Student: Here are the two sequences, numbered sequentially along each chain rather than by an antibody scheme.

The target, a putative lumazine-binding protein from Pseudomonadota: MNEIQTIATAINGYFDLMYEADDSRFPDVFHEASLIHGLREGKLTAWSASEFRDVMRNRPSPASLKSPRDQEILSIEHTLPDLASAKVRVRIGQIGFLDHLTYHRVDGKWLVTSKAFHVAQIFPTGS

The starting nanobody: QVQLQESGGGLVQPGGSLRLSCAASGFTFSPDVMGWFRQAPGKEREFVAASNRLISTTNYADSVKGRFTISTDNAKNTVYLQMNSLNSGDTAVYYCAATWGFGDDESDPKVYKYWGQGTQVTVSS

Computed backbone of the complex, before any changes:
């Protein structure tokens, strides 16, 4: 199997997790040691994997609210056998995020080990 | 332990003003969306106002627009509701609510995972 295709499959699992917020699938997408960073009101926030999982657990999923699903892989860079990066867009409700994802292959599985996100777009209500 | 605590309710004459506060504590990360709902006896809980600080928006129910103002003190994880020109239709228990910002319909109580215990506002002639 082409490694780019394997990484793209992992990214599709990331998109499914963001849309469905199925907690049982979180360890299939994020390594437990992963860190998540983003700017909120101009201040950098940092979440551990467990903290981000708790945030996802404690809000309705986009799927449960029947939010539009809109996502795109912008780039995948695979430069070493166990290291890759991706830039993606993902819509959560009316907010479009740009995510930079770092992947490592750990025990044969591509897992997110770092996520940096930023608000990139705000969709009008009803769109 | 996550907690939302309202304060500032009370008895006020028609045309008067009150300022409600809601302090959020026990969150690992501050909520992006904080809102106010109210429930009068025998009525369903209704949306009043919300602030989404991830995208810097505010939203108001039509019945309170122009009379009520929501504001936040982000350093203290506190949201305020300034209520002016109060009338008997504003008598209710006011609830603070919080969630993280998806930008979904913030007037829908199902969007909110955390709720305060409520504070009574009574407007009497």
């Amino acid at each position: 199997m082409n490694e780019i295709q394997t990484i793209a499959t992992a990214i599709n699992g990331y998109f499914d997790l963001m849309y469905e917020a199925d907690d049982s699938r979180f360890p299939d997408v994020f390594h437990e040691a992963s860190l998540i960073h983003g700017l909120r009101e101009g201040k950098l926030t940092a979440w551990s994997a467990s903290e981000f999982r708790d945030v996802m657990r404690n809000r309705p999923s986009p799927a449960s609210l029947k939010s539009p699903r809109d996502q795109e892989i912008l780039s995948i860079e695979h430069t070493l056998p166990d290291l890759a990066s991706a830039k993606v867009r993902v819509r959560i409700g009316q907010i479009g995020f740009l995510d930079h994802l770092t992947y490592h292959r750990v025990d044969g599985k591509w897992l997110v080990t770092s996520k940096a996100f930023h608000v990139a777009q705000i969709f009008p209500t009803g769109s | 332990q996550v907690q939302l605590q309202e304060s500032g309710g009370g008895l006020v004459q028609p045309g008067g003003s009150l300022r409600l506060s809601c302090a959020a504590s026990g969150f690992t990360f501050s909520p992006d969306v904080m809102g106010w709902f109210r429930q009068a006896p025998g009525k369903e809980r209704e949306f009043v106002a919300a602030s989404n600080r991830l995208i810097s928006t505010t939203n108001y129910a039509d019945s309170v627009k122009g009379r009520f103002t929501i504001s936040t003190d982000n350093a203290k994880n506190t949201v305020y509701l300034q209520m002016n020109s109060l009338n008997s239709g504003d008598t209710a228990v006011y609830y603070c609510a919080a969630t993280w910002g998806f930008g979904d319909d913030e007037s829908d109580p199902k969007v909110y995972k955390y709720w305060g215990q409520g504070t009574q506002v009574t407007v009497s002639s």

What does the site look like?

Tutor: The nanobody's CDR1 meets target R40, W47, E51 and V55. CDR2 touches target R40, E41 and hydrophobic strand residues such as I95, F97 and V119, while CDR3 lies against target N58, R59, I92 and Q94. All structures and binding effects here are model predictions, not experimental findings.

Student: Each trial is compared with the parent, the best design so far. Rate F102Y: helps, hurts, or neutral?

Tutor: Neutral, as predicted, so the parent stays. F102 in CDR3 packs against target R59 and I92 and makes a backbone hydrogen bond with Q94. Tyrosine trades these for target I95, and binder W100 loses target V55.

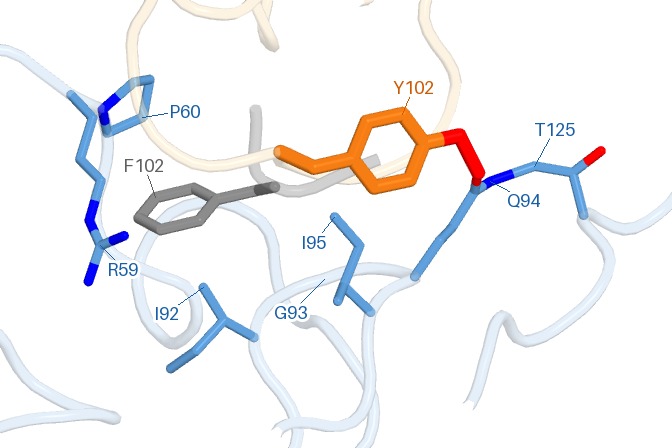
F102Y near target R59, I92, Q94 and I95, with the old side chain gray, the new one orange and target residues blue. The close-ups each come from a single predicted structure, whose polar contacts are dashed; the discussion ignores those that don't recur across predictions.

Student: Does F102Y+D104G reduce binding to the target?

Tutor: No, predicted binding increases, making this the parent. Glycine gives up D104's hydrogen bond to target S67. Y102 now bonds to S67 instead and rests against target R59, L65, I92 and G93. Since F102Y alone is neutral, D104G makes the difference here, perhaps by giving the loop room to settle.

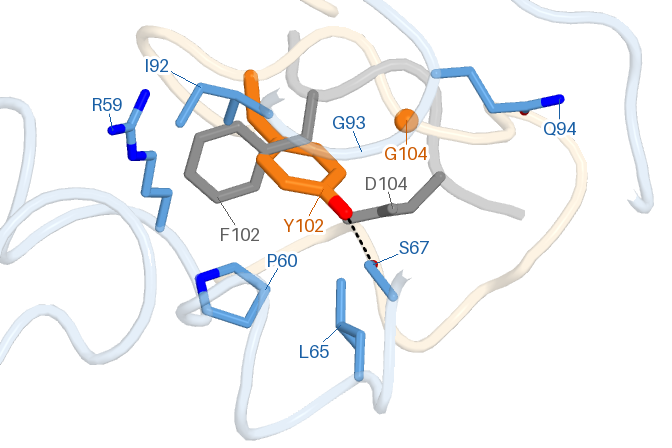
F102Y+D104G with target R59, L65, S67, I92 and G93.

Student: Give me a call on D32G: keep, cut, or indifferent?

Tutor: Cut; predicted binding is far worse. D32 in CDR1 forms a salt bridge with target R40. Glycine removes that charge pairing, and the nanobody no longer has a reliable placement, suggesting that the bridge anchors it.

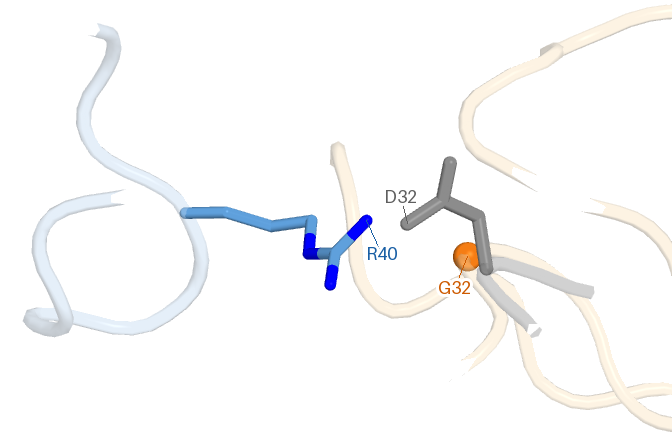
D32G with target R40.

Student: Would swapping the parent for the S56L+T99W variant improve our hit?

Tutor: No, a large predicted setback. S56 in CDR2 only grazes target E41, and T99 in CDR3 brushes target N58, R59 and P60. The added bulk may not fit, but the variant's position is too uncertain to show which mutation is responsible.

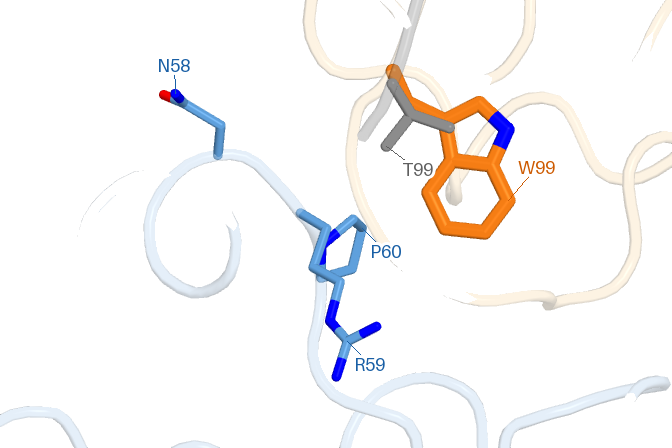
T99W with target N58, R59 and P60.

Student: How does S30P rate: helps, hurts, or neutral?

Tutor: It helps greatly in the model and becomes the parent. Both residues make a backbone hydrogen bond to target R40. Neighboring binder F29 shifts from target E51 toward R40 and T45, and binder I55 leaves target I95. Proline restricts the backbone, so it may hold CDR1 in a shape that suits the site.

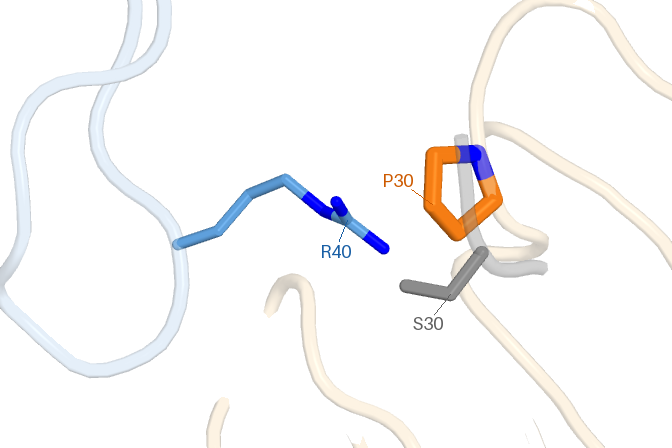
S30P with target R40.

Student: Does F29V weaken binding?

Tutor: No, predicted binding holds, and the parent is unchanged. F29 covers target R40, T45, W47 and V55, whereas the smaller valine touches W47 and E51. Binder L54 gains target F117 and binder W100 gains target W47, which may offset the lost ring.

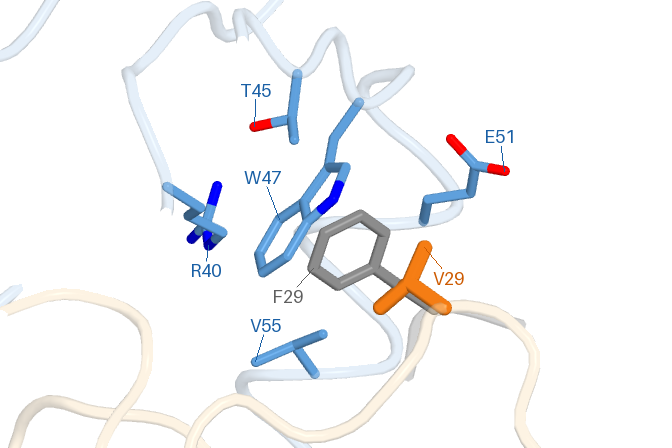
F29V with target R40, T45, W47, E51 and V55.

Student: Your call on F29V+Y114F: keep, cut, or indifferent?

Tutor: Keep; computed binding improves, so this is the parent. Valine behaves as before. Position 114 in CDR3 loses its hydrogen bond to target N58 but still lies against it. As F29V alone is flat, Y114F tips the balance in this background. Perhaps the hydroxyl's bond does not repay the cost of shedding water.

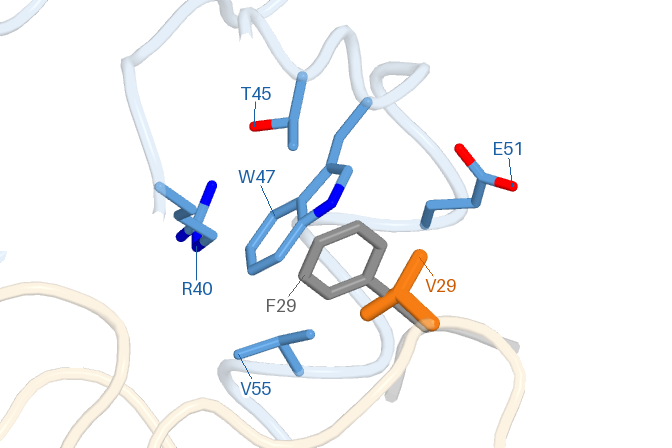
F29V with target W47, E51 and neighboring residues.

Student: Would moving to V29Y improve our hit?

Tutor: No, the prediction is a major setback. Tyrosine keeps valine's contacts with target W47 and E51, adding hydrogen bonds to E51 and the A46 backbone. However, binder L54 loses target F117 and binder W100 loses target W47. Phenylalanine is tolerated here earlier, so size alone is no explanation; accommodating the hydroxyl may be costly.

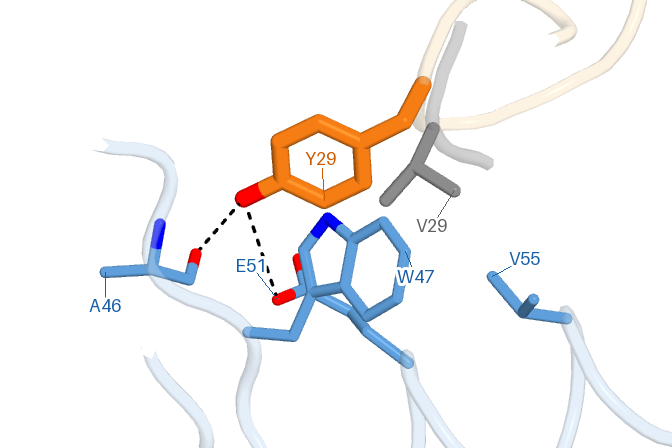
V29Y with target A46, W47, E51 and V55.

Student: Rate V111I: helpful, harmful, or neutral?

Tutor: Neutral in the model, so we stay with the parent. Either side chain at this CDR3 position merely skims target P60 and L65, and the extra carbon finds no new contact.

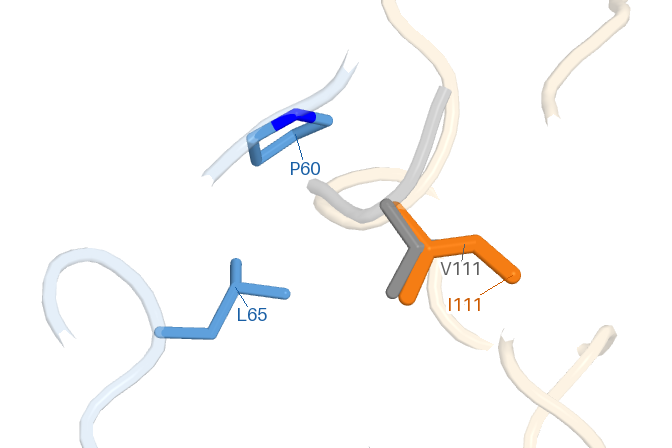
V111I with target P60 and L65.

Student: Does R53A+G101I reduce binding?

Tutor: Yes, predicted binding drops sharply. In CDR2, alanine preserves R53's backbone hydrogen bond and packing with target E41. In CDR3, isoleucine presses against target R59, I92 and F97, which glycine hardly reaches. Meanwhile binder L54, I55 and W100 lose target F117, I95 and W47, respectively. Crowding is plausible, but neither mutation is tested alone.

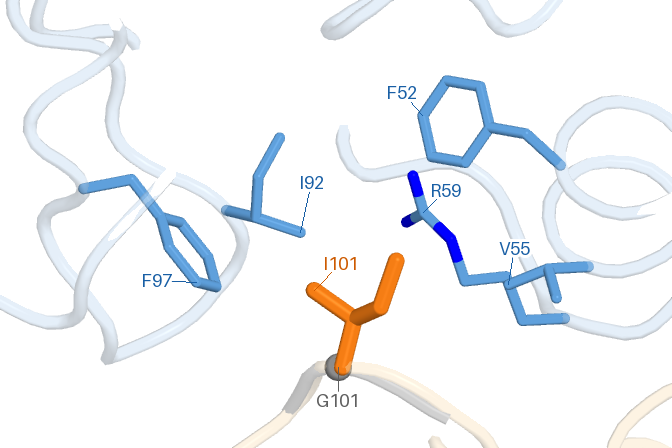
G101I with target V55, R59, I92 and F97.

Student: Keep, cut, or indifferent on R53S+Y102H?

Tutor: Cut; modelled binding worsens. Serine also retains the contacts with target E41. Histidine stays against target R59 and I92, adding a hydrogen bond to R59 and contact with F97, but leaves L65 and G93. Either that shift or the loss of binder R53's charge near target E41 could be the cause.

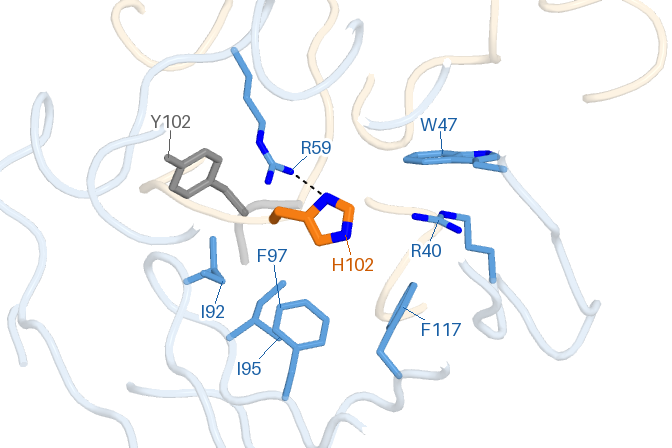
Y102H with target R59, I92, F97 and neighboring residues.

Student: Would replacing the parent with V29L+G103V be an improvement?

Tutor: No, it is predicted to be much worse. Leucine adds target V55 to valine's contacts, while V103 in CDR3 loses glycine's backbone hydrogen bond with target Q94. Binder R53 approaches the like-charged target R40, and the contacts of binder L54 with target F117 and binder W100 with target W47 disappear. The blame cannot be assigned to one mutation.

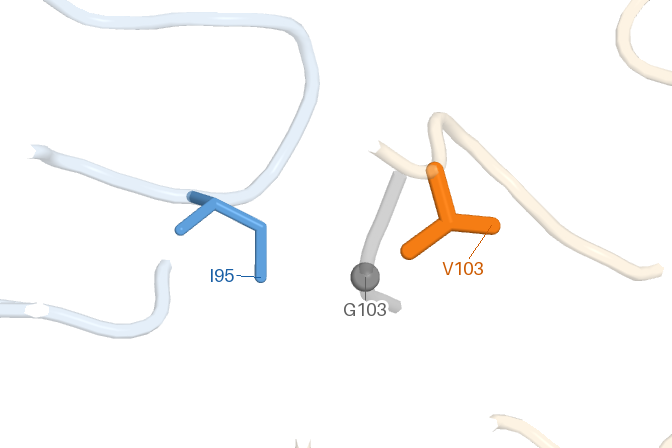
G103V with target I95.

Student: Does W100S+K110Y help, hurt, or make no difference?

Tutor: It hurts predicted binding badly. W100 in CDR3 spans target W47, V55, N58 and R59. Serine keeps V55 and N58 and gains a backbone hydrogen bond to N58, but loses the others, and binder L54 leaves target R40 and F117. Position 110 only brushes target P60 and L65 either way, so the missing tryptophan is the likelier, though unproven, cause.

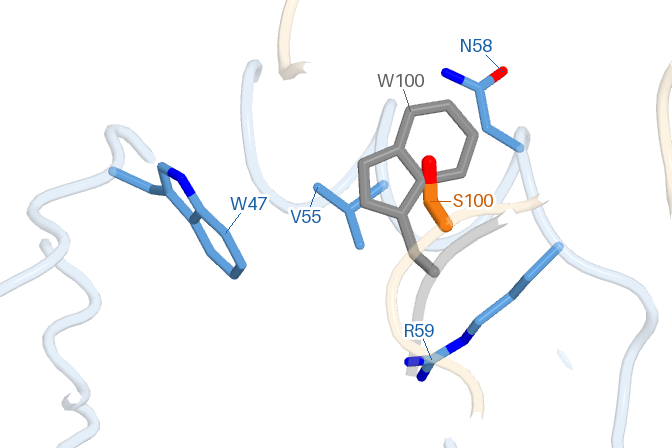
W100S with target W47, V55, N58 and R59.

Student: Does Y102M lower binding?

Tutor: No, it is expected to hold, and the parent stands. Methionine keeps target I92, drops R59, L65 and G93, and gains a backbone hydrogen bond with Q94. An aromatic ring appears optional here.

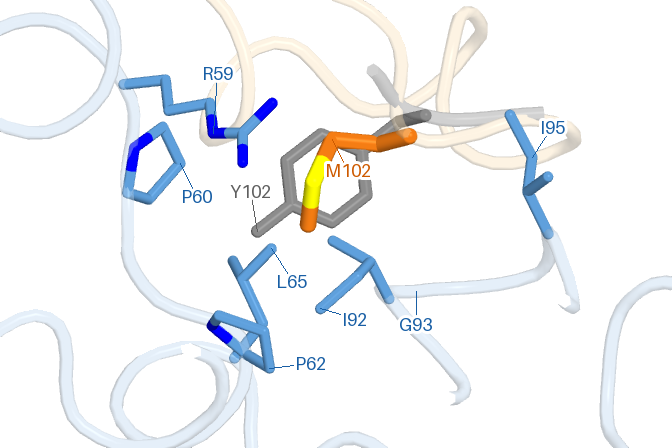
Y102M with target R59, L65, I92 and G93.

Student: What is your call on S56R: keep, cut, or indifferent?

Tutor: Indifferent; predicted binding is flat, so it is not carried forward. Arginine lies against target E41, which serine scarcely reaches, but forms no salt bridge. Opposite charges can meet without a net gain.

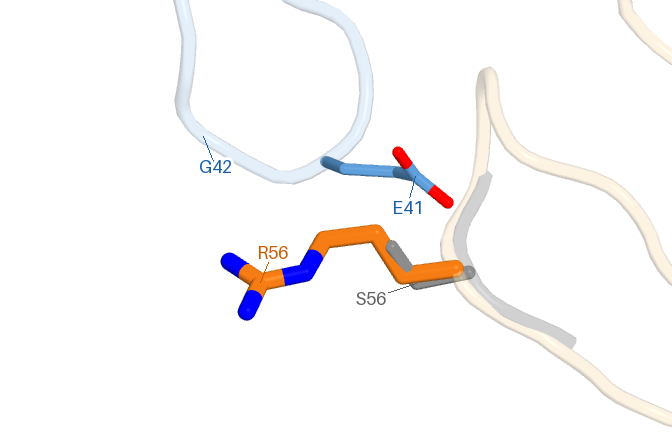
S56R with target E41 and G42.

Student: Would switching to V29W+G104N improve our hit?

Tutor: No, a steep setback in the model. Tryptophan keeps target W47 and trades E51 for V55, while asparagine only grazes target L65, G93 and Q94. Again binder L54 loses target F117 and binder W100 loses target W47. The larger ring may shift the interface, or CDR3 may miss glycine's flexibility; this pair cannot separate the two.

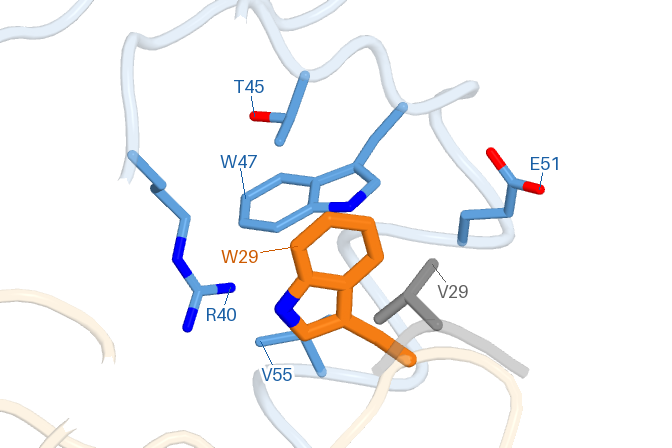
V29W with target W47, E51, V55 and neighboring residues.

Student: Rate D108N: helps, hurts, or neutral?

Tutor: It helps, by prediction, and becomes the parent. Neither residue at this CDR3 position touches the target consistently. Elsewhere, binder G104 gains a backbone hydrogen bond to target T125, binder D105 meets target Q94 and binder K113 meets target R59, while binder I55 loses target I95. Removing a charge from this acidic loop may let it rearrange.

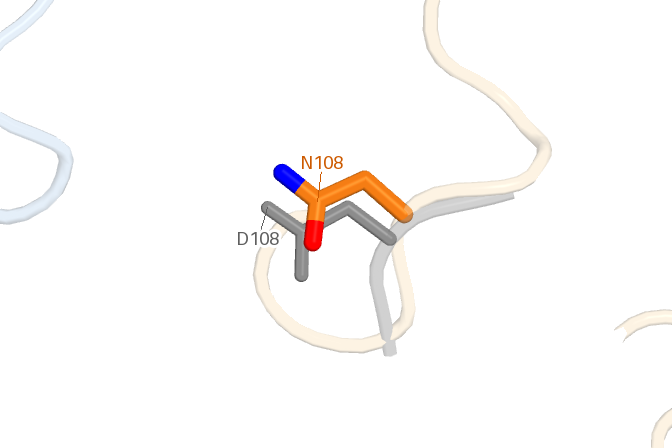
D108N, with no target residue close enough to be drawn.

Student: Does T99A reduce binding?

Tutor: No, computed binding is about the same, and the parent remains. Alanine gives up threonine's faint contact with target R59 and P60. Binder Y102 gains target P60, while binder W100 loses target W47 and binder G104 loses its bond to target T125. Those lost contacts seem dispensable here.

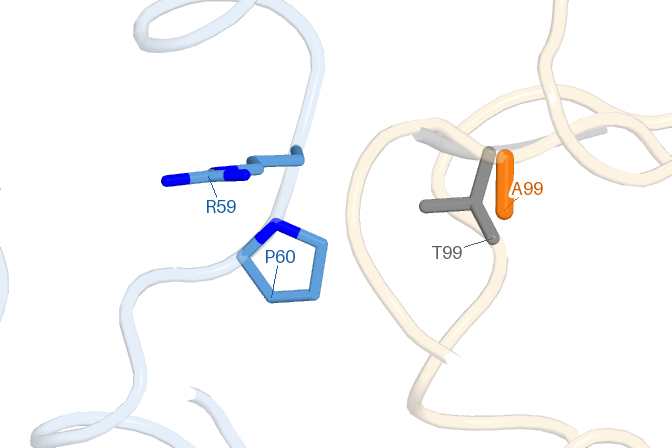
T99A with target R59 and P60.

Student: Which design is best overall?

Tutor: The one carrying F29V+S30P+F102Y+D104G+D108N+Y114F. It is predicted to bind far better than the start, with a confidently modelled interface.

Its sequence is: QVQLQESGGGLVQPGGSLRLSCAASGFTVPPDVMGWFRQAPGKEREFVAASNRLISTTNYADSVKGRFTISTDNAKNTVYLQMNSLNSGDTAVYYCAATWGYGGDESNPKVYKFWGQGTQVTVSS

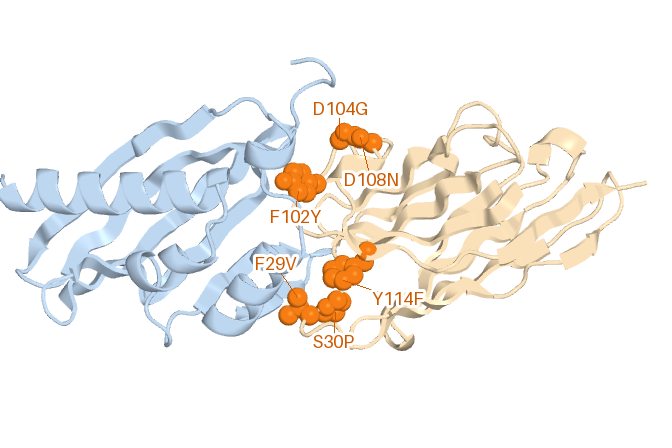
The final complex, with the target pale blue, the binder pale orange and side chains that differ from the start as orange spheres.

Student: So what does this target want from a binder?

Tutor: The predictions favor an acidic side chain at binder position 32, paired with target R40, and proline at 30. At 29 they favor valine against target W47 and E51, with phenylalanine comparable where tested. Hydrophobic binder L54 and I55 cover the target's strand patch around F97, F117, V119 and I122, though neither is varied.

In CDR3, they support keeping tryptophan at 100 against target V55 and N58, tyrosine or methionine at 102 against target I92, and phenylalanine at 114 against target N58. Glycine at 104 and uncharged asparagine at 108 are favored too, probably through loop shape.

The clearest things to avoid are losing the salt bridge to target R40 and placing tyrosine at binder 29. Replacing binder R53 or W100, enlarging the CDR3 glycines, or putting leucine or tryptophan at 29 or tryptophan at 99 also looks risky, but that evidence comes only from paired mutations. Extra hydrogen bonds alone do not ensure better predicted binding.